Engineer: The target is a DUF2591 domain-containing protein from Acinetobacter.

Target sequence: MIQISQLTTEQLPHALMLAMQHKTTPTIDWKLCGNILEREKISLVFFGTHWVAMEINPLGNHTKATQKSVSALDAVIKCYIQIKLGDIIDLETNQ

Starting minibinder: MKTPEQIIQEYINMAESLGFKEPAETLKAHLKIVEESGFSEEQKERVAKVINEMGAVVEAFRKQGDDDPQFVQNIVNYYAAQLKAVAQ

Modelled complex:
């Protein structure tokens, strides 16, 4: 069991595969992340040192999924995984 | 129910209780702006939205065990710019 915030870049393709319910590891690139941002209504903001990807609440009163990384792609992917699988996942499942 | 001033004061108190001195001072400057500016009701609602979003972002990382004071300051600085835009 591992928190989404603790996932390394090397772990993200497998975690994303689980979140998308795919049989193979997806390629993480800006085309995929742009699609994710638009579909899931994720905001991507640079806070001086790190990118933050956050799920926008239309009412603006609660931040749901929120992740940070020095890599904008990683932040988006982590946020998406958190949306789909929650705060903690088991990478050993569905190896 | 809560005024913008009350909301900002709550975040000042939280920052001080966590030992985040620079974020607390930045928030105090925000409070002073709100108190002195004579904001319309529309502007007050925009201020409340900015400050609540800031708090939600800070709290999200606190819940993850990631409350680095420098990164909290980065968050506060970003939203300070948003608050300044409301005053214009």
């Amino acid at each position: 069991m591992i928190q989404i915030s603790q996932l390394t870049t090397e772990q993200l393709p497998h975690a994303l595969m689980l979140a998308m319910q795919h049989k193979t590891t997806p390629t993480i690139d800006w085309k995929l992340c742009g699609n994710i941002l638009e579909r899931e209504k994720i905001s991507l903001v640079f806070f001086g040192t790190h990118w933050v990807a956050m799920e926008i609440n239309p009412l603006g009163n609660h931040t749901k999924a929120t992740q940070k990384s020095v890599s904008a792609l990683d932040a988006v992917i982590k946020c998406y995984i958190q949306i789909k699988l929650g705060d903690i996942i088991d990478l050993e499942t569905n190896q | 129910m809560k005024t913008p001033e009350q909301i900002i004061q709550e975040y000042i108190n939280m920052a001080e209780s966590l030992g985040f001195k620079e974020p607390a001072e930045t928030l105090k400057a925000h409070l002073k702006i709100v108190e002195e500016s004579g904001f319309s009701e529309e502007q007050k609602e925009r201020v409340a939205k900015v400050i609540n979003e800031m708090g939600a972002v800070v709290e999200a990382f606190r819940k993850q065990g990631d409350d680095d004071p420098q990164f909290v300051q980065n968050i506060v600085n970003y939203y300070a710019a948003q608050l300044k835009a409301v005053a214009q």

Every structure and binding outcome here is computed, and none is measured in an experiment.

How does the binder fare with E53I, F61I, D66Q and F71H?

Analyst: It comes out far behind the start in the prediction, with no reliable pose. Originally, binder Phe61 rests on target Val52, Thr66, Gln67 and Lys68, and binder Phe71 on target Phe47, His50, Val52 and Lys68. Binder Asp66 forms a salt bridge to that lysine, while Glu53 has no steady partner. No single substitution can be blamed.

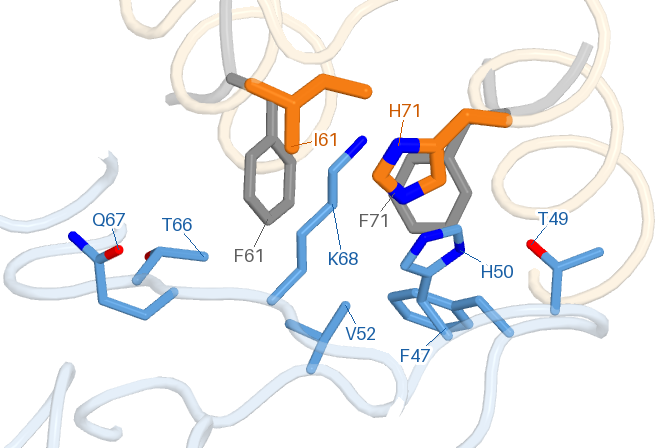
F71H and F61I overlaid on the earlier pose near target Phe47, Val52 and Lys68, with old side chains gray, new ones orange and target residues blue. Only one of the repeated predictions is pictured each time, with dashes for its possible hydrogen bonds; only those that persist from model to model count as bonds in the text.

Engineer: What about A60K, D66E, F71M and Y78K?

Analyst: This mutant also falls far behind, and its placement is uncertain. In the incumbent, our best design so far, Ala60 touches target Thr66 and Tyr78 covers target Val45 and Phe47. Lysines may suit those spots poorly, though the other substitutions could matter too.

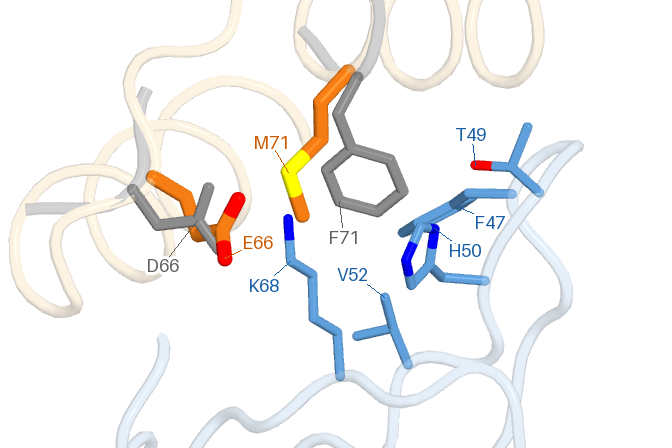
F71M and D66E on the earlier pose, near target Phe47, His50 and Lys68.

Engineer: And A56L, A60K, F61E and F71W?

Analyst: The prediction puts it far behind, without a dependable pose. Binder Ala56 has no steady contact to lose, but new charges at 60 and 61 and a bulkier ring at 71 could each disturb existing packing.

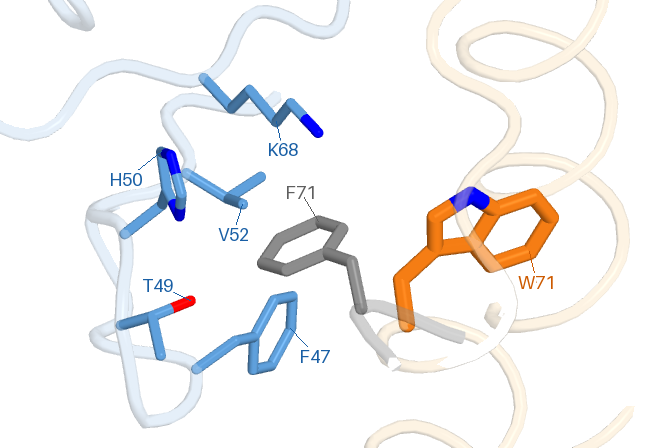
F71W on the earlier pose, beside target Phe47, His50 and Val52.

Engineer: What does F61K do alone?

Analyst: It lands far behind, with no convincing docking. A flexible, charged chain replaces a ring on binder helix 3, plausibly giving up hydrophobic packing on target Val52 and repelling target Lys68.

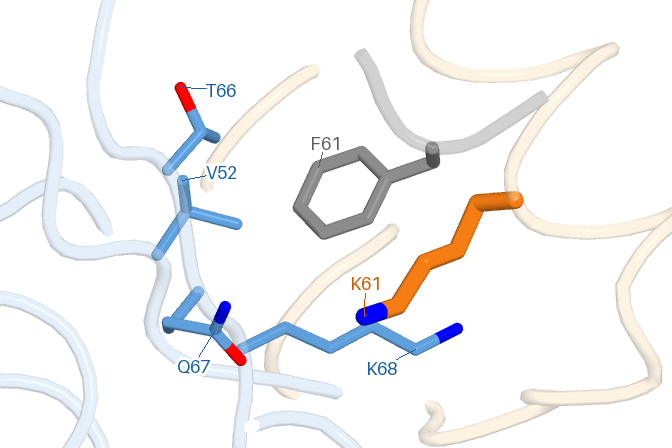
F61K on the earlier pose, facing target Val52, Thr66 and Lys68.

Engineer: How about V57E?

Analyst: Far behind, and the pose is unresolved. Val57, on binder helix 3, lies against target Met54. Burying a carboxylate against that nonpolar side chain would probably be costly.

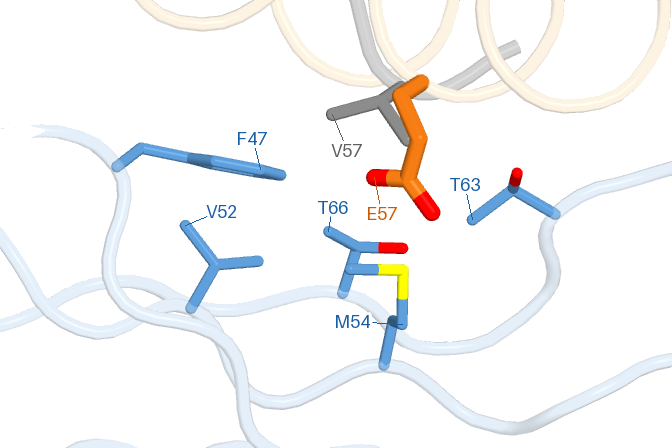
V57E on the earlier pose, near target Phe47, Val52 and Met54.

Engineer: Suppose we combine A60S, F61L, D66S and Y78D?

Analyst: That comes out behind, with no trustworthy pose. Serine cannot keep the salt bridge to target Lys68, and aspartate seems a poor replacement for tyrosine against target Val45 and Phe47. The individual effects remain unknown.

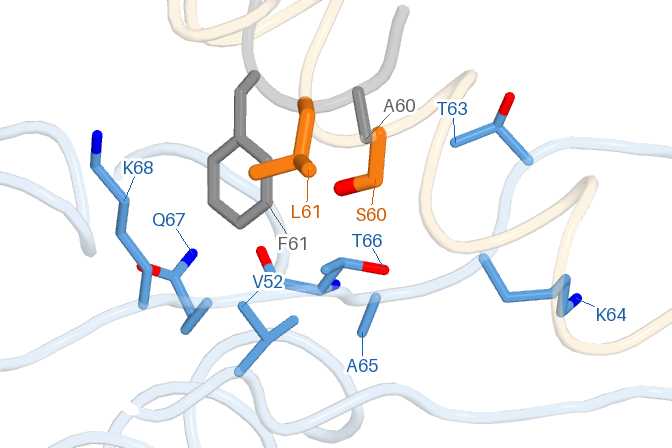
F61L and A60S near target Val52, Thr66 and Lys68.

Engineer: What happens with E53R?

Analyst: It comes out about level, so it is not kept. Unlike glutamate, arginine at this helix 3 position reaches target Ile56, and binder Ala56 picks up target His62. Added contacts do not always improve predicted binding.

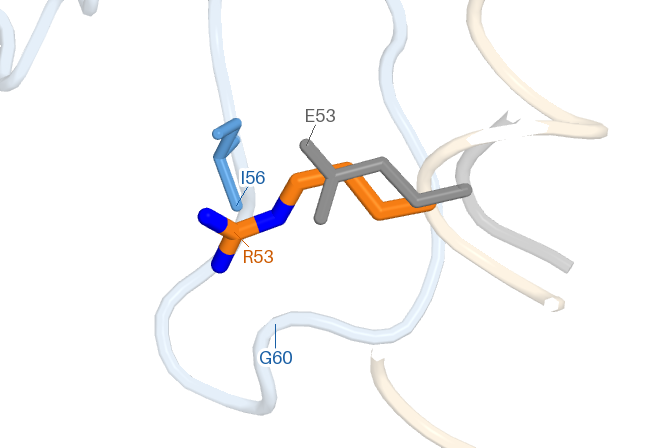
E53R beside target Ile56 and Gly60.

Engineer: And Y79I?

Analyst: The mutant drops far behind and cannot be placed with confidence. Tyr79 is among the binder helix 4 residues surrounding target Phe47. Isoleucine is hydrophobic too, so the ring's reach or shape may be what matters.

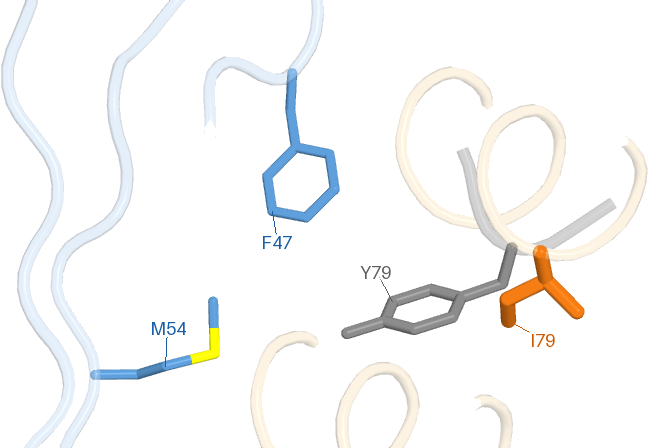
Y79I near target Phe47 and Met54.

Engineer: Where do V57H, F61S, Q64T and Y78E leave us?

Analyst: Far behind in the prediction, with no settled pose. Three binder packing positions turn more polar, and threonine may be too short to keep Gln64's hydrogen bond to the backbone of target Thr66. Any of these could contribute.

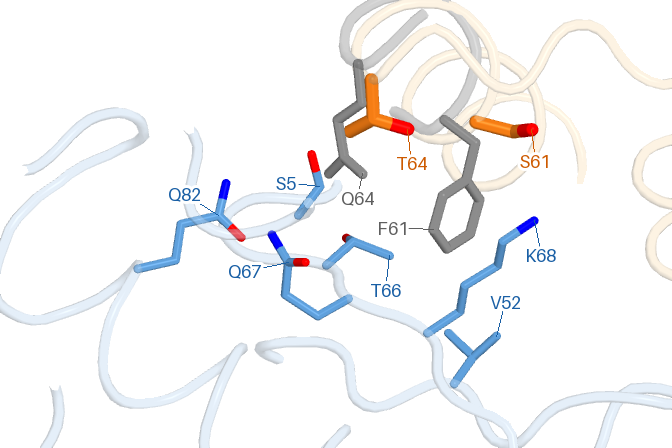
Q64T and F61S on the earlier pose, near target Ser5, Thr66 and Lys68.

Engineer: What about Q64L by itself?

Analyst: It comes out behind, its docking uncertain. Leucine's side chain cannot hydrogen-bond to the backbone of target Thr66, which suggests that glutamine's amide is useful at this point on binder helix 3.

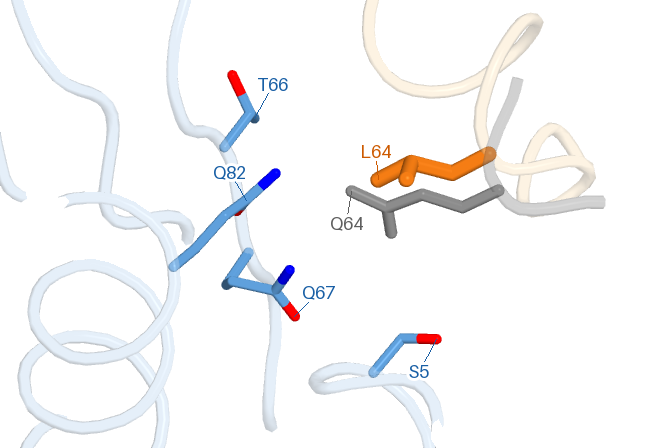
Q64L beside target Ser5, Thr66 and Gln67.

Engineer: How does E53M fare?

Analyst: It comes out ahead in the prediction and becomes the incumbent. Where glutamate has no steady contact, methionine nestles against target Ile56 and loop residues Gly60, Asn61 and His62. Binder Ala56 also gains target His62, but it does so with E53R too, so the fit of the flexible, nonpolar methionine is the likelier explanation.

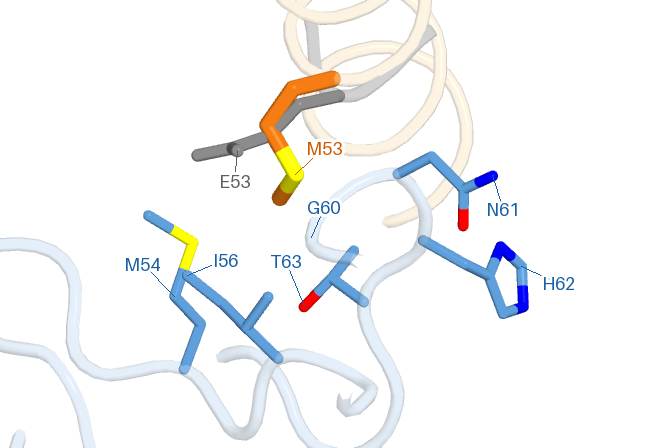
E53M among target Ile56, Gly60, Asn61 and His62.

Engineer: What does adding H30M do?

Analyst: The mutant moves far ahead, and H30M is carried forward with E53M. Neither side chain at this helix 2 position steadily touches the target. Elsewhere, binder Lys49 gains a hydrogen bond to the backbone of target Leu59, and binder Asn52 meets target Asn61. Binder Val57 and Phe71 lose contact with target Phe47 and Val52, respectively. Altered packing within the binder might be responsible, but the contacts do not establish why the gain is so large.

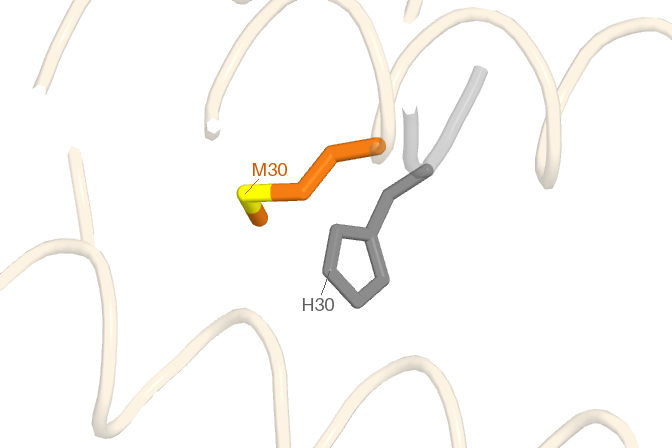
H30M, with no target residue close enough to draw.

Engineer: And M53K?

Analyst: That falls behind the incumbent. Lysine still touches target Ile56 and makes a backbone-to-backbone hydrogen bond with Gly60, but methionine's packing along that loop disappears. Binder Lys49 loses its hydrogen bond and Gln64 its contact with target Ser5. New packing by binder Ala56 and Val57 apparently does not compensate.

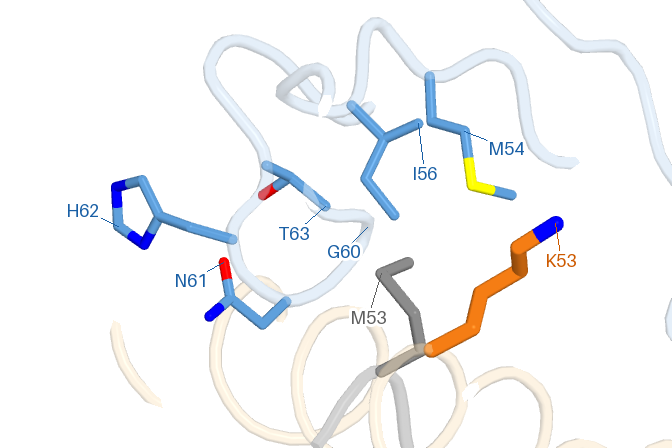
M53K near target Ile56, Gly60, Asn61 and His62.

Engineer: What about K49Q, F61A, D66N and F71Y?

Analyst: They come out far behind, with no credible pose. The binder loses the Phe61 ring and the charge paired with target Lys68, while its side chains facing target Leu59 and His50 also change. These effects cannot be separated.

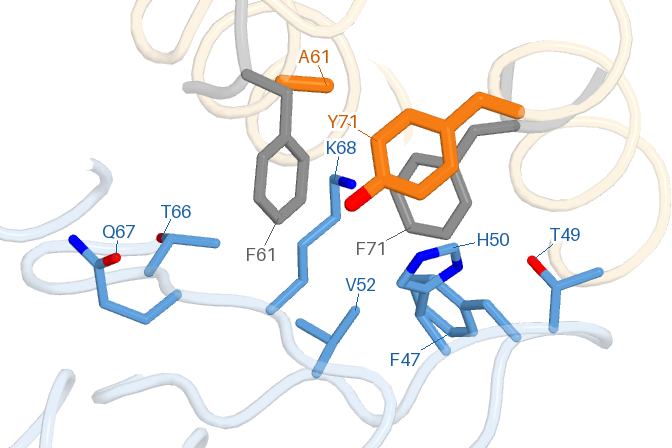
F71Y and F61A on the earlier pose, near target Phe47, Val52 and Lys68.

Engineer: How about S40D?

Analyst: The prediction is essentially unchanged, and the incumbent stays. This binder loop position makes no steady target contact as either serine or aspartate.

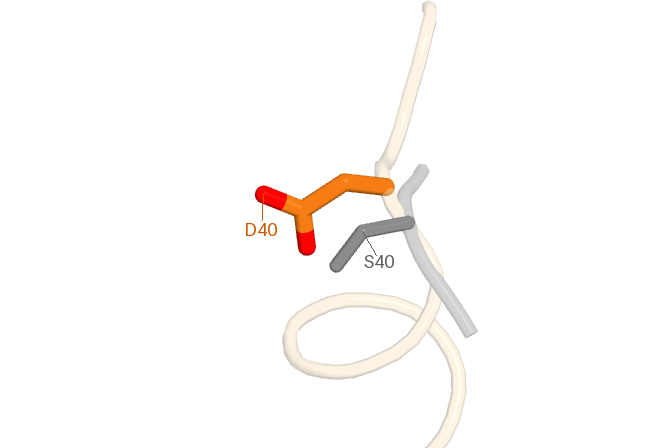
S40D, with no target residue within drawing range.

Engineer: What happens with F61H?

Analyst: It ends up far behind. Histidine still touches target Thr66, Gln67 and Lys68 and adds a hydrogen bond to Thr66, but loses Val52. Binder Lys49, Ala60 and Gln64 also shed contacts, while Val57, Asp66 and Phe71 gain some. A polar ring seems a poor substitute for a hydrophobic side chain here.

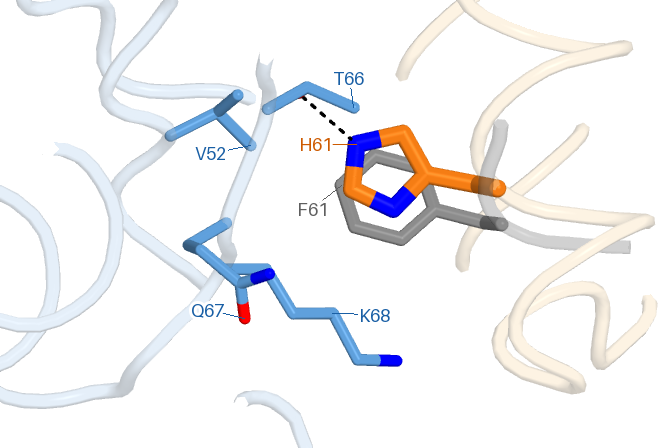
F61H beside target Val52, Thr66, Gln67 and Lys68.

Engineer: And K49I, D66L, F71Y and I75E?

Analyst: Far behind, with the binding geometry unresolved. The new side chains at 49 and 66 cannot keep the polar links to target Leu59 and Lys68. Glutamate also brings charge to where binder Ile75 meets target Phe47. No one cause is isolated.

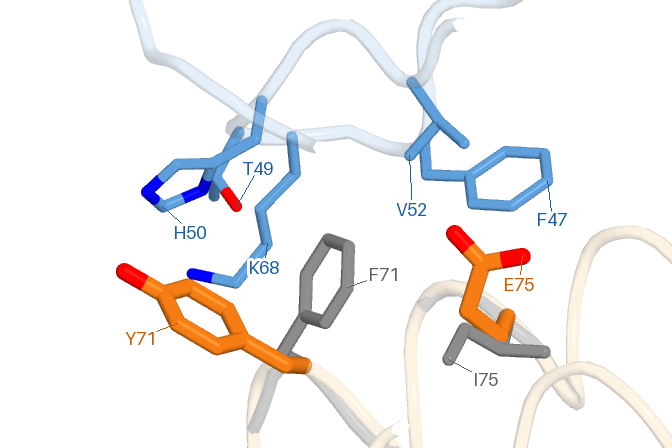
F71Y and I75E on the earlier pose, near target Phe47, His50 and Val52.

Engineer: How do I7L, F20Y, V50I and F61M fare?

Analyst: This mutant comes out ahead, and all four are kept. Binder positions 7 in helix 1, 20 in a loop and 50 in helix 3 have no steady target contact before or after. Met61 retains only target Lys68 among the ring's partners, while binder Val57 gains target Phe47 and Met54, and binder Asp66 adds packing against target Lys68. The interface may settle differently, but no substitution earns the credit alone.

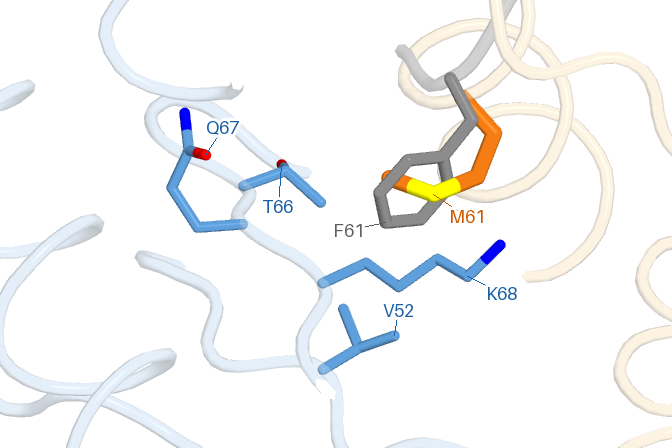
F61M near target Val52, Thr66, Gln67 and Lys68.

Engineer: Which design is best overall?

Analyst: The one carrying I7L, F20Y, H30M, V50I, E53M and F61M. It comes out far ahead of the start in the prediction, with a confidently modelled interface.

Final sequence: MKTPEQLIQEYINMAESLGYKEPAETLKAMLKIVEESGFSEEQKERVAKIINMMGAVVEAMRKQGDDDPQFVQNIVNYYAAQLKAVAQ

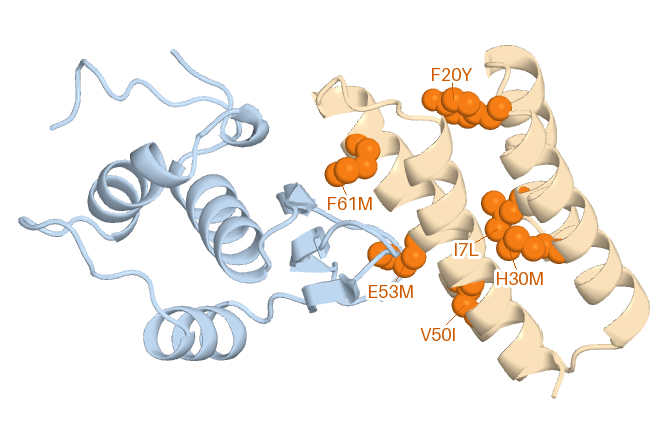
The whole final complex, with the target pale blue, the binder pale orange and side chains that differ from the start as orange spheres.

Engineer: What does this target want from a binder?

Analyst: The predictions favor hydrophobic cover for target Phe47 and the nearby strand residues Val45, Val52 and Met54, supplied by binder Val57, Phe71, Ile75, Tyr78 and Tyr79. They favor methionine at binder position 53, against target Ile56 and the Gly60 to His62 loop. Binder position 61 suits phenylalanine or, alongside its accompanying substitutions, methionine. Away from the interface, methionine at 30 is strongly favored over histidine.

Polar links surround that core in the model: binder Lys49 and Gln64 to the backbones of target Leu59 and Thr66, binder Asp66 to target Lys68, and binder Asn74 to target Thr49 and the Phe47 backbone. Of these, only Gln64 is probed by a single substitution.

The predictions argue against glutamate at binder position 57, lysine or histidine at 61, lysine at 53, leucine at 64 and isoleucine at 79. They also disfavor every mutant here that replaces several established contact residues at once.